The target is glutaredoxin-1.

Target sequence: MSAKTFVDGLLKSHKVVVFSKSYCPYCHKARAALESQNIKPGAMEWVEIDNRPDCSEIQDYLQSITGARSVPRVFINQKFFGGGDDTAAAAKNGKLAQLLKEAQAI

Starting minibinder sequence: DPLLNALRDLYAQPGVSKSQVADKLNEAQDKVFDEQKAAILKKNAGASEKKKAALIKKLKEFYFKKETRKFIRLEALLAQQ

All structures and binding outcomes here were computed, not measured.

Trial 1 made the mutation F64W in helix 3 of the binder. The starting design had no reliable docked position, so F64 had no contacts to assign. Predicted binding was unchanged, the variant could not be placed either, and the start remained the parent sequence.

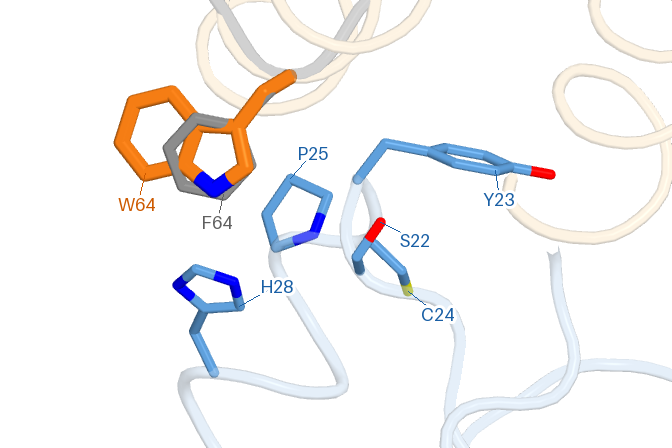
F64W, with the old side chain in gray, the new one in orange, and target S22, Y23, C24, P25 and H28 in blue. The close-ups each come from a single predicted structure, whose polar contacts are dashed; the text counts only contacts that most of the models share.

Trial 2 reversed a charge in helix 3 with K60E, again with no known contacts. Predicted affinity stayed about level and the binding mode was still uncertain, so K60 stayed.

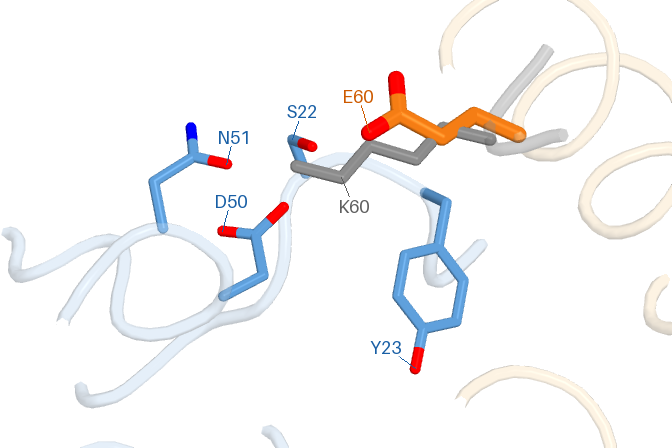
K60E near target S22, Y23, D50 and N51.

Trial 3 tested L25F in helix 2, where the leucine had no assignable partner. The variant was predicted to bind far better and became the parent sequence. The complex now had a defined arrangement, with F25 against target Y26. The larger aromatic side chain probably supplied an anchor that leucine could not.

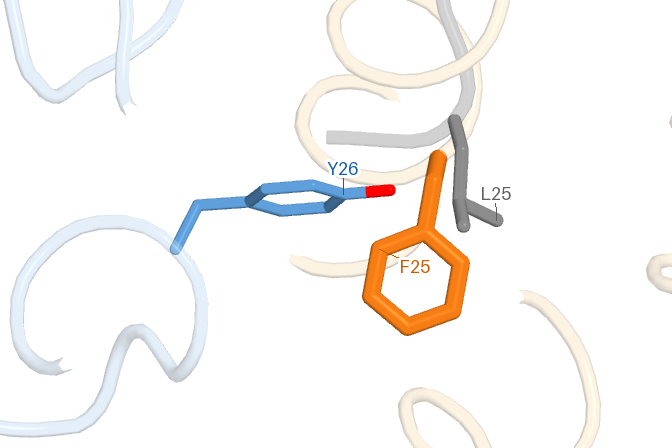
L25F beside target Y26.

Trial 4 combined F25V/K60Y. In the parent sequence, F25 rested on target Y26, while K60 formed a salt bridge with target D50 and a hydrogen bond to N51. Predicted binding was far weaker, and no dependable arrangement remained. Losing the aromatic contact or the charge pair could each explain this, but their effects were not separated.

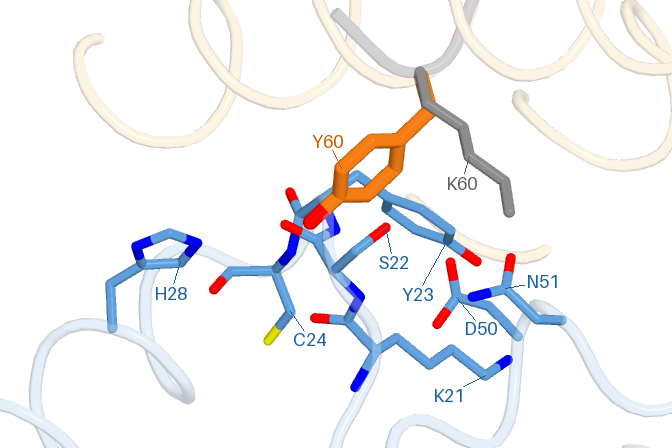
K60Y, with the variant laid onto the earlier design's pose, near target Y23, D50 and N51.

Trial 5, F64N, replaced a ring that lay against target Y23 and H28. The mutation was predicted to be harmful. Asparagine still touched Y23 but not H28, suggesting that a small polar side chain covered too little of this patch.

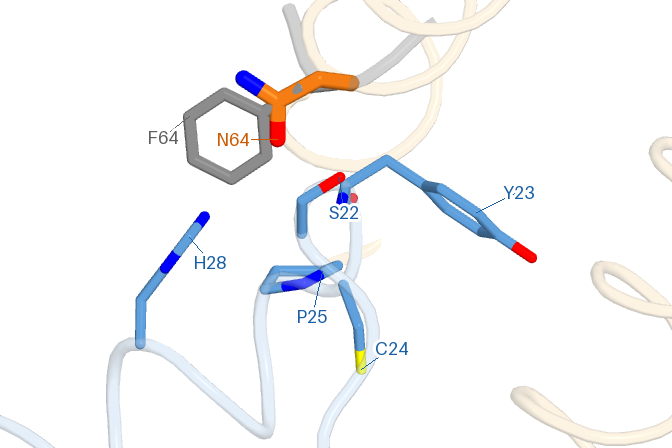
F64N with target Y23, C24, P25 and H28.

Trial 6 made P2A in helix 1, where the proline had no consistent contact with the target. It was predicted to be harmless. Alanine made no lasting contact either, as expected away from the interface, and it was not carried forward.

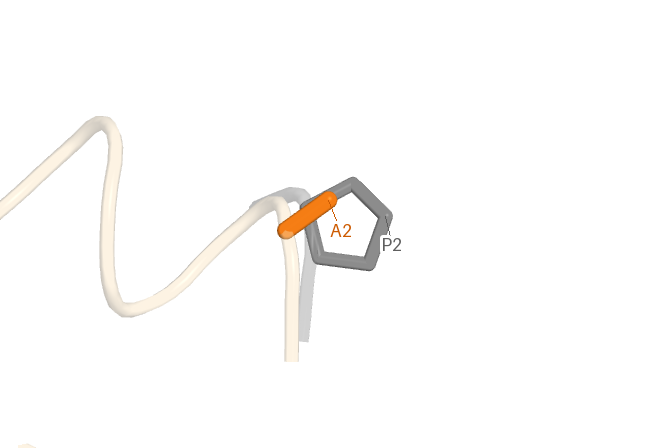
P2A, with no target residue close enough to be drawn.

Trial 7 used F64I to replace the same ring on target Y23 and H28. Predicted affinity decreased. Like asparagine, isoleucine kept Y23 and lost H28, so hydrophobicity alone seemed insufficient without the reach of a ring. The earlier F64W said little about this, because that binder had no defined placement.

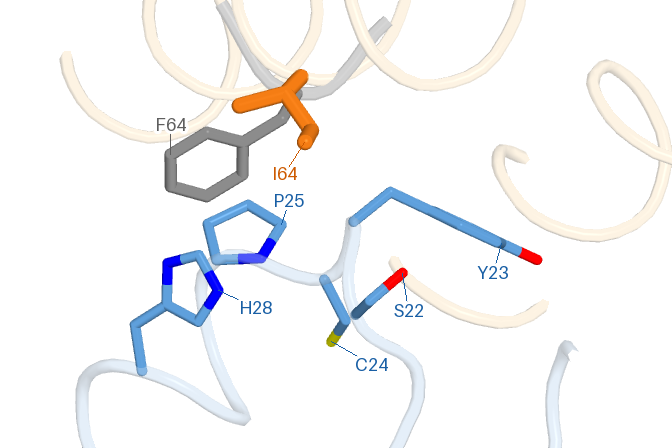
F64I with target Y23, C24, P25 and H28.

Trial 8 paired K18Y/E75Y. K18, in helix 2, only grazed target D85. E75, in helix 3, formed a salt bridge with target K29 while sitting near the like-charged D85. The pair was predicted to be highly damaging, and the binder could no longer be placed reliably. Removing the salt bridge was a plausible cause, although either mutation could have contributed.

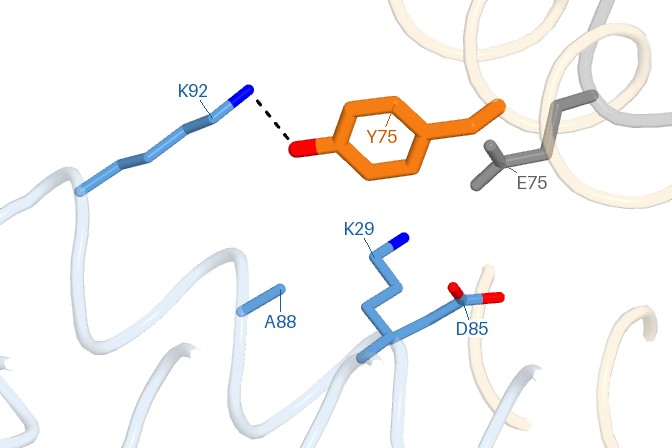
E75Y from the double mutant, with target K29, D85, A88 and K92.

Trial 9 tested E75Y alone, replacing the partner of target K29. It was predicted to bind far worse. The tyrosine packed and hydrogen-bonded with target Y26 and D85, and contacts appeared elsewhere with target A68, R69 and Y23. However, binder F25 lost target Y26, and binder N26 lost its hydrogen bond to target S70. The salt bridge may therefore have helped hold the whole interface in register.

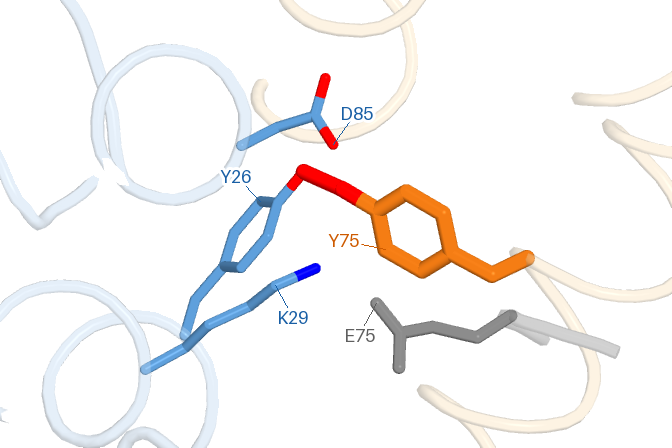
E75Y with target Y26, K29 and D85.

Trial 10 introduced F71M in helix 3, where phenylalanine lay against target P25 and Y26. Predicted affinity increased, and this became the parent sequence. Methionine kept both contacts, while binder K60 gained target Y23 and binder F64 gained target C24 and P25. A slimmer, more flexible side chain probably let the helix settle closer.

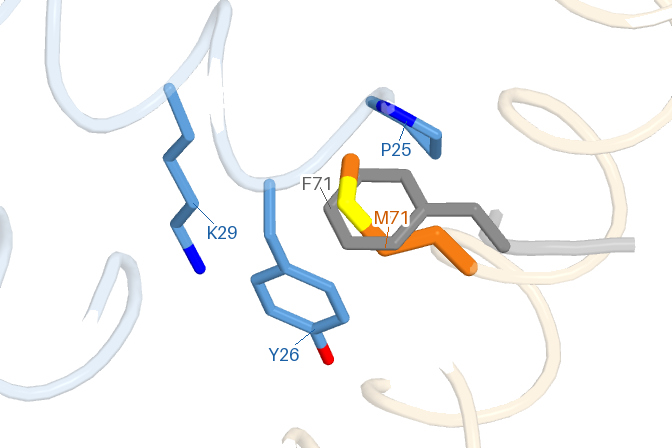
F71M near target P25, Y26 and K29.

Trial 11 tried M71W/E75W, changing both the methionine on target P25 and Y26 and the glutamate paired with target K29. Predicted binding was much weaker. W71 touched only Y26 and W75 only target D85. In helix 2, A22 lost target Y26, and D23 and N26 lost target S70. Added bulk and the missing salt bridge may both have displaced the binder.

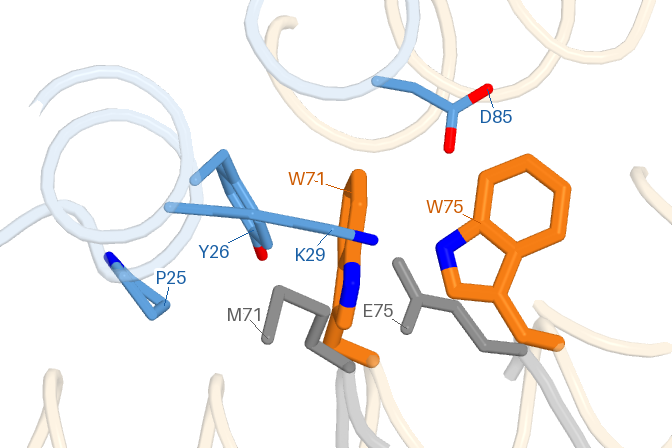
M71W/E75W with target P25, Y26, K29 and D85.

Trial 12 made F33L in helix 2, at a residue leaning on target Y23. The variant was predicted to bind worse. Leucine still touched Y23, so the contacts did not explain the decline, though an aromatic ring may fit that tyrosine better.

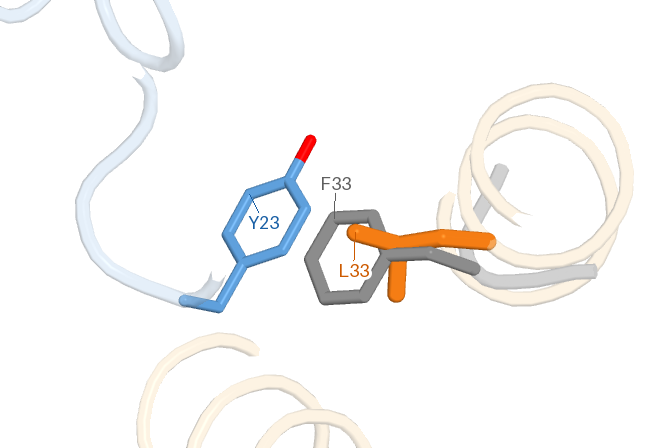
F33L beside target Y23.

Trial 13 was D30P, also in helix 2. The aspartate packed and formed a salt bridge with target K21, and hydrogen-bonded to target Y23 and Q59. Predicted affinity decreased sharply. Proline merely brushed Y23 and replaced none of those polar interactions. Lacking a backbone NH, it may also have disturbed the helix.

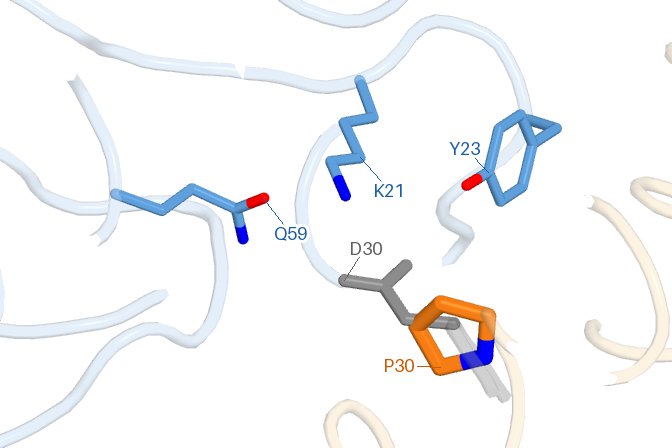
D30P with target K21, Y23 and Q59.

Trial 14 placed E67W in helix 3, where glutamate touched target P25. The mutation was predicted to be advantageous and entered the parent sequence. Tryptophan also contacted P25, and binder Q29 gained packing with target Y23. Aromatic faces often pair well with proline rings, which may explain the preference over a charged side chain.

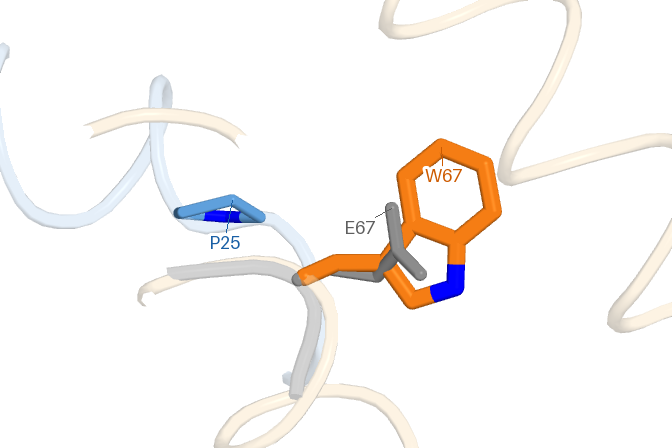
E67W beside target P25.

Trial 15 combined A22E/Q29F in helix 2. A22 touched target Y26, while Q29 lay against target Y23 and hydrogen-bonded to its backbone. Predicted binding was stronger, and both mutations were carried forward. E22 contacted target Y26, G83 and G84 and hydrogen-bonded to the backbone of G84 and D85, while F29 covered target Y23 and P25. Elsewhere, packing was gained with target D85, A68 and P25 and lost with Y26 and K21, and binder S19 lost a hydrogen bond to target D86. A carboxylate suits backbone NH groups and a phenyl ring suits the tyrosine and proline patch, but this trial could not divide the credit.

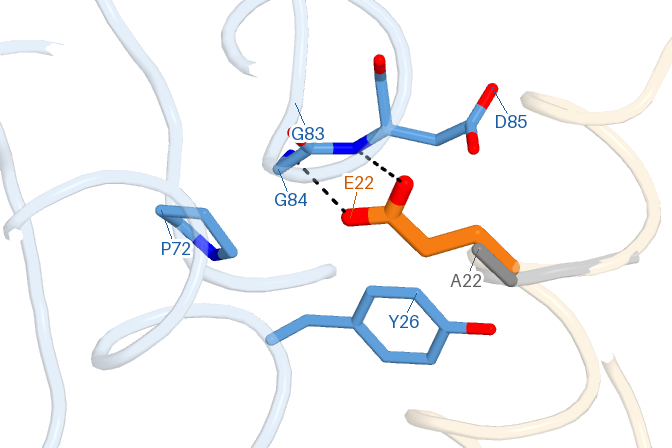
A22E with target Y26, P72, G83, G84 and D85.

Trial 16, E22D, shortened the side chain that reached the backbone of target G84 and D85. It was predicted to be very damaging. Aspartate lost those backbone bonds, hydrogen-bonded to target Y26 instead, and sat against the like-charged D85. Binder K18 gained a salt bridge with D85, but binder E75 lost its own with target K29. The charge apparently needed the full reach of glutamate.

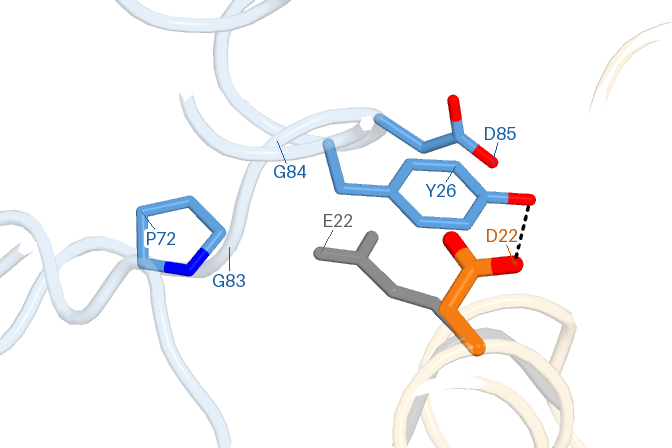
E22D with target Y26, P72, G83, G84 and D85.

Trial 17 made N26Y in binder helix 2, where asparagine hydrogen-bonded to target S70 and the backbone of V71. It was predicted to be tolerated, without improving on the parent sequence, so N26 stayed. The tyrosine lay across S70 and V71 and hydrogen-bonded to target K21 and Q59, while binder D23 lost target A68 and S70. Gains and losses seemed to cancel.

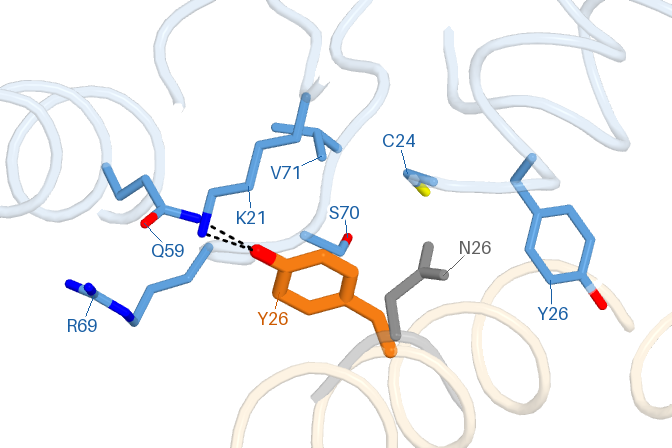
Binder N26Y with target K21, Q59, S70 and V71.

Trial 18 tested K60W, replacing the lysine that touched target Y23 and bonded with D50 and N51. The variant was predicted to bind far worse. Tryptophan kept only Y23, and other contacts slipped, including the hydrogen bond from binder D30 to target Q59. Bulk seemed a poor substitute for a positive charge here. The neutral result for K60E had come before there was a defined interface to disrupt.

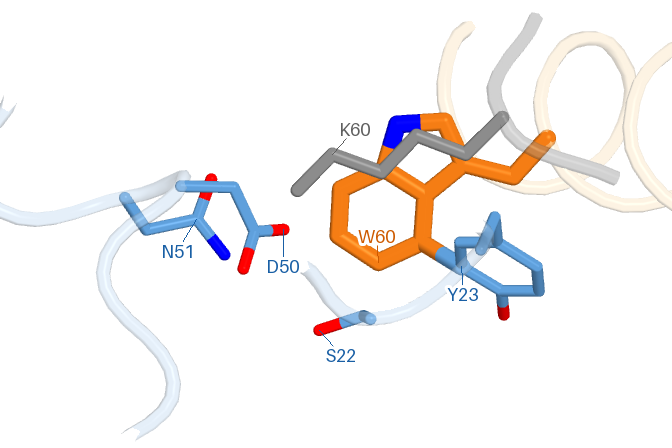
K60W near target S22, Y23, D50 and N51.

Trial 19, E22L, put a hydrophobic residue in place of the glutamate bonded to the backbone of target G84 and D85. Predicted affinity decreased. Leucine rested on target Y26 and D85 without those hydrogen bonds. Despite some new contacts elsewhere, binder N26 lost target V71, and binder F29 and T68 lost target P25. The penalty was smaller than for aspartate, perhaps because leucine brought no negative charge next to D85.

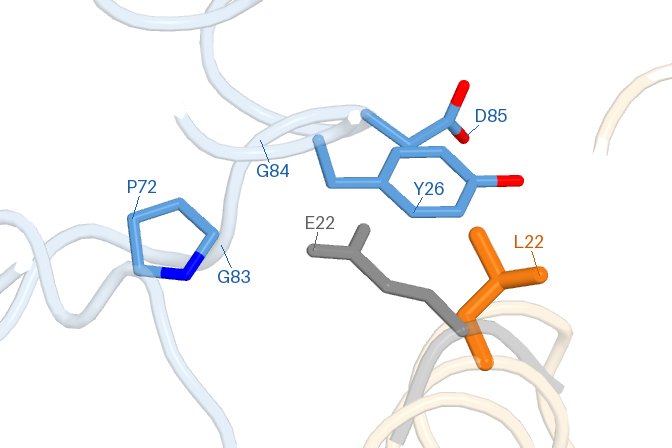
E22L with target Y26, P72, G83, G84 and D85.

The best design in the series was that of trial 15, carrying A22E/L25F/Q29F/E67W/F71M. It had a confidently modelled interface and was predicted to bind far better than the start.

Final sequence: DPLLNALRDLYAQPGVSKSQVEDKFNEAFDKVFDEQKAAILKKNAGASEKKKAALIKKLKEFYFKKWTRKMIRLEALLAQQ

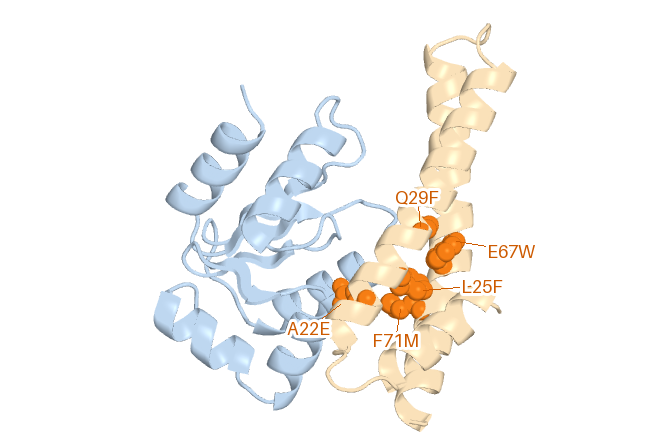
The whole final complex, with the target in pale blue, the binder in pale orange, and side chains that differ from the start as orange spheres.

Overall, the predictions favored a binder whose helices 2 and 3 covered target Y23, P25 and Y26 with mostly aromatic side chains: phenylalanine at binder positions 25, 33 and 64, with flexible methionine at 71. F29 fitted this pattern, though it was only introduced together with E22. Tryptophan was favored at 67, even though it was not among the steady contacts of the final model.

Around that patch, the predictions favored polar residues of the right charge and length: binder E22 for the target backbone at G84 and D85, D30 for target K21 and Q59, K60 for target D50 and N51, and E75 for target K29. Binder position 26 accepted asparagine or tyrosine, and position 2 proline or alanine. The changes to avoid were smaller side chains at 33 or 64, aspartate or leucine at 22, proline at 30, and bulky aromatics in place of the salt bridges at 60 and 75.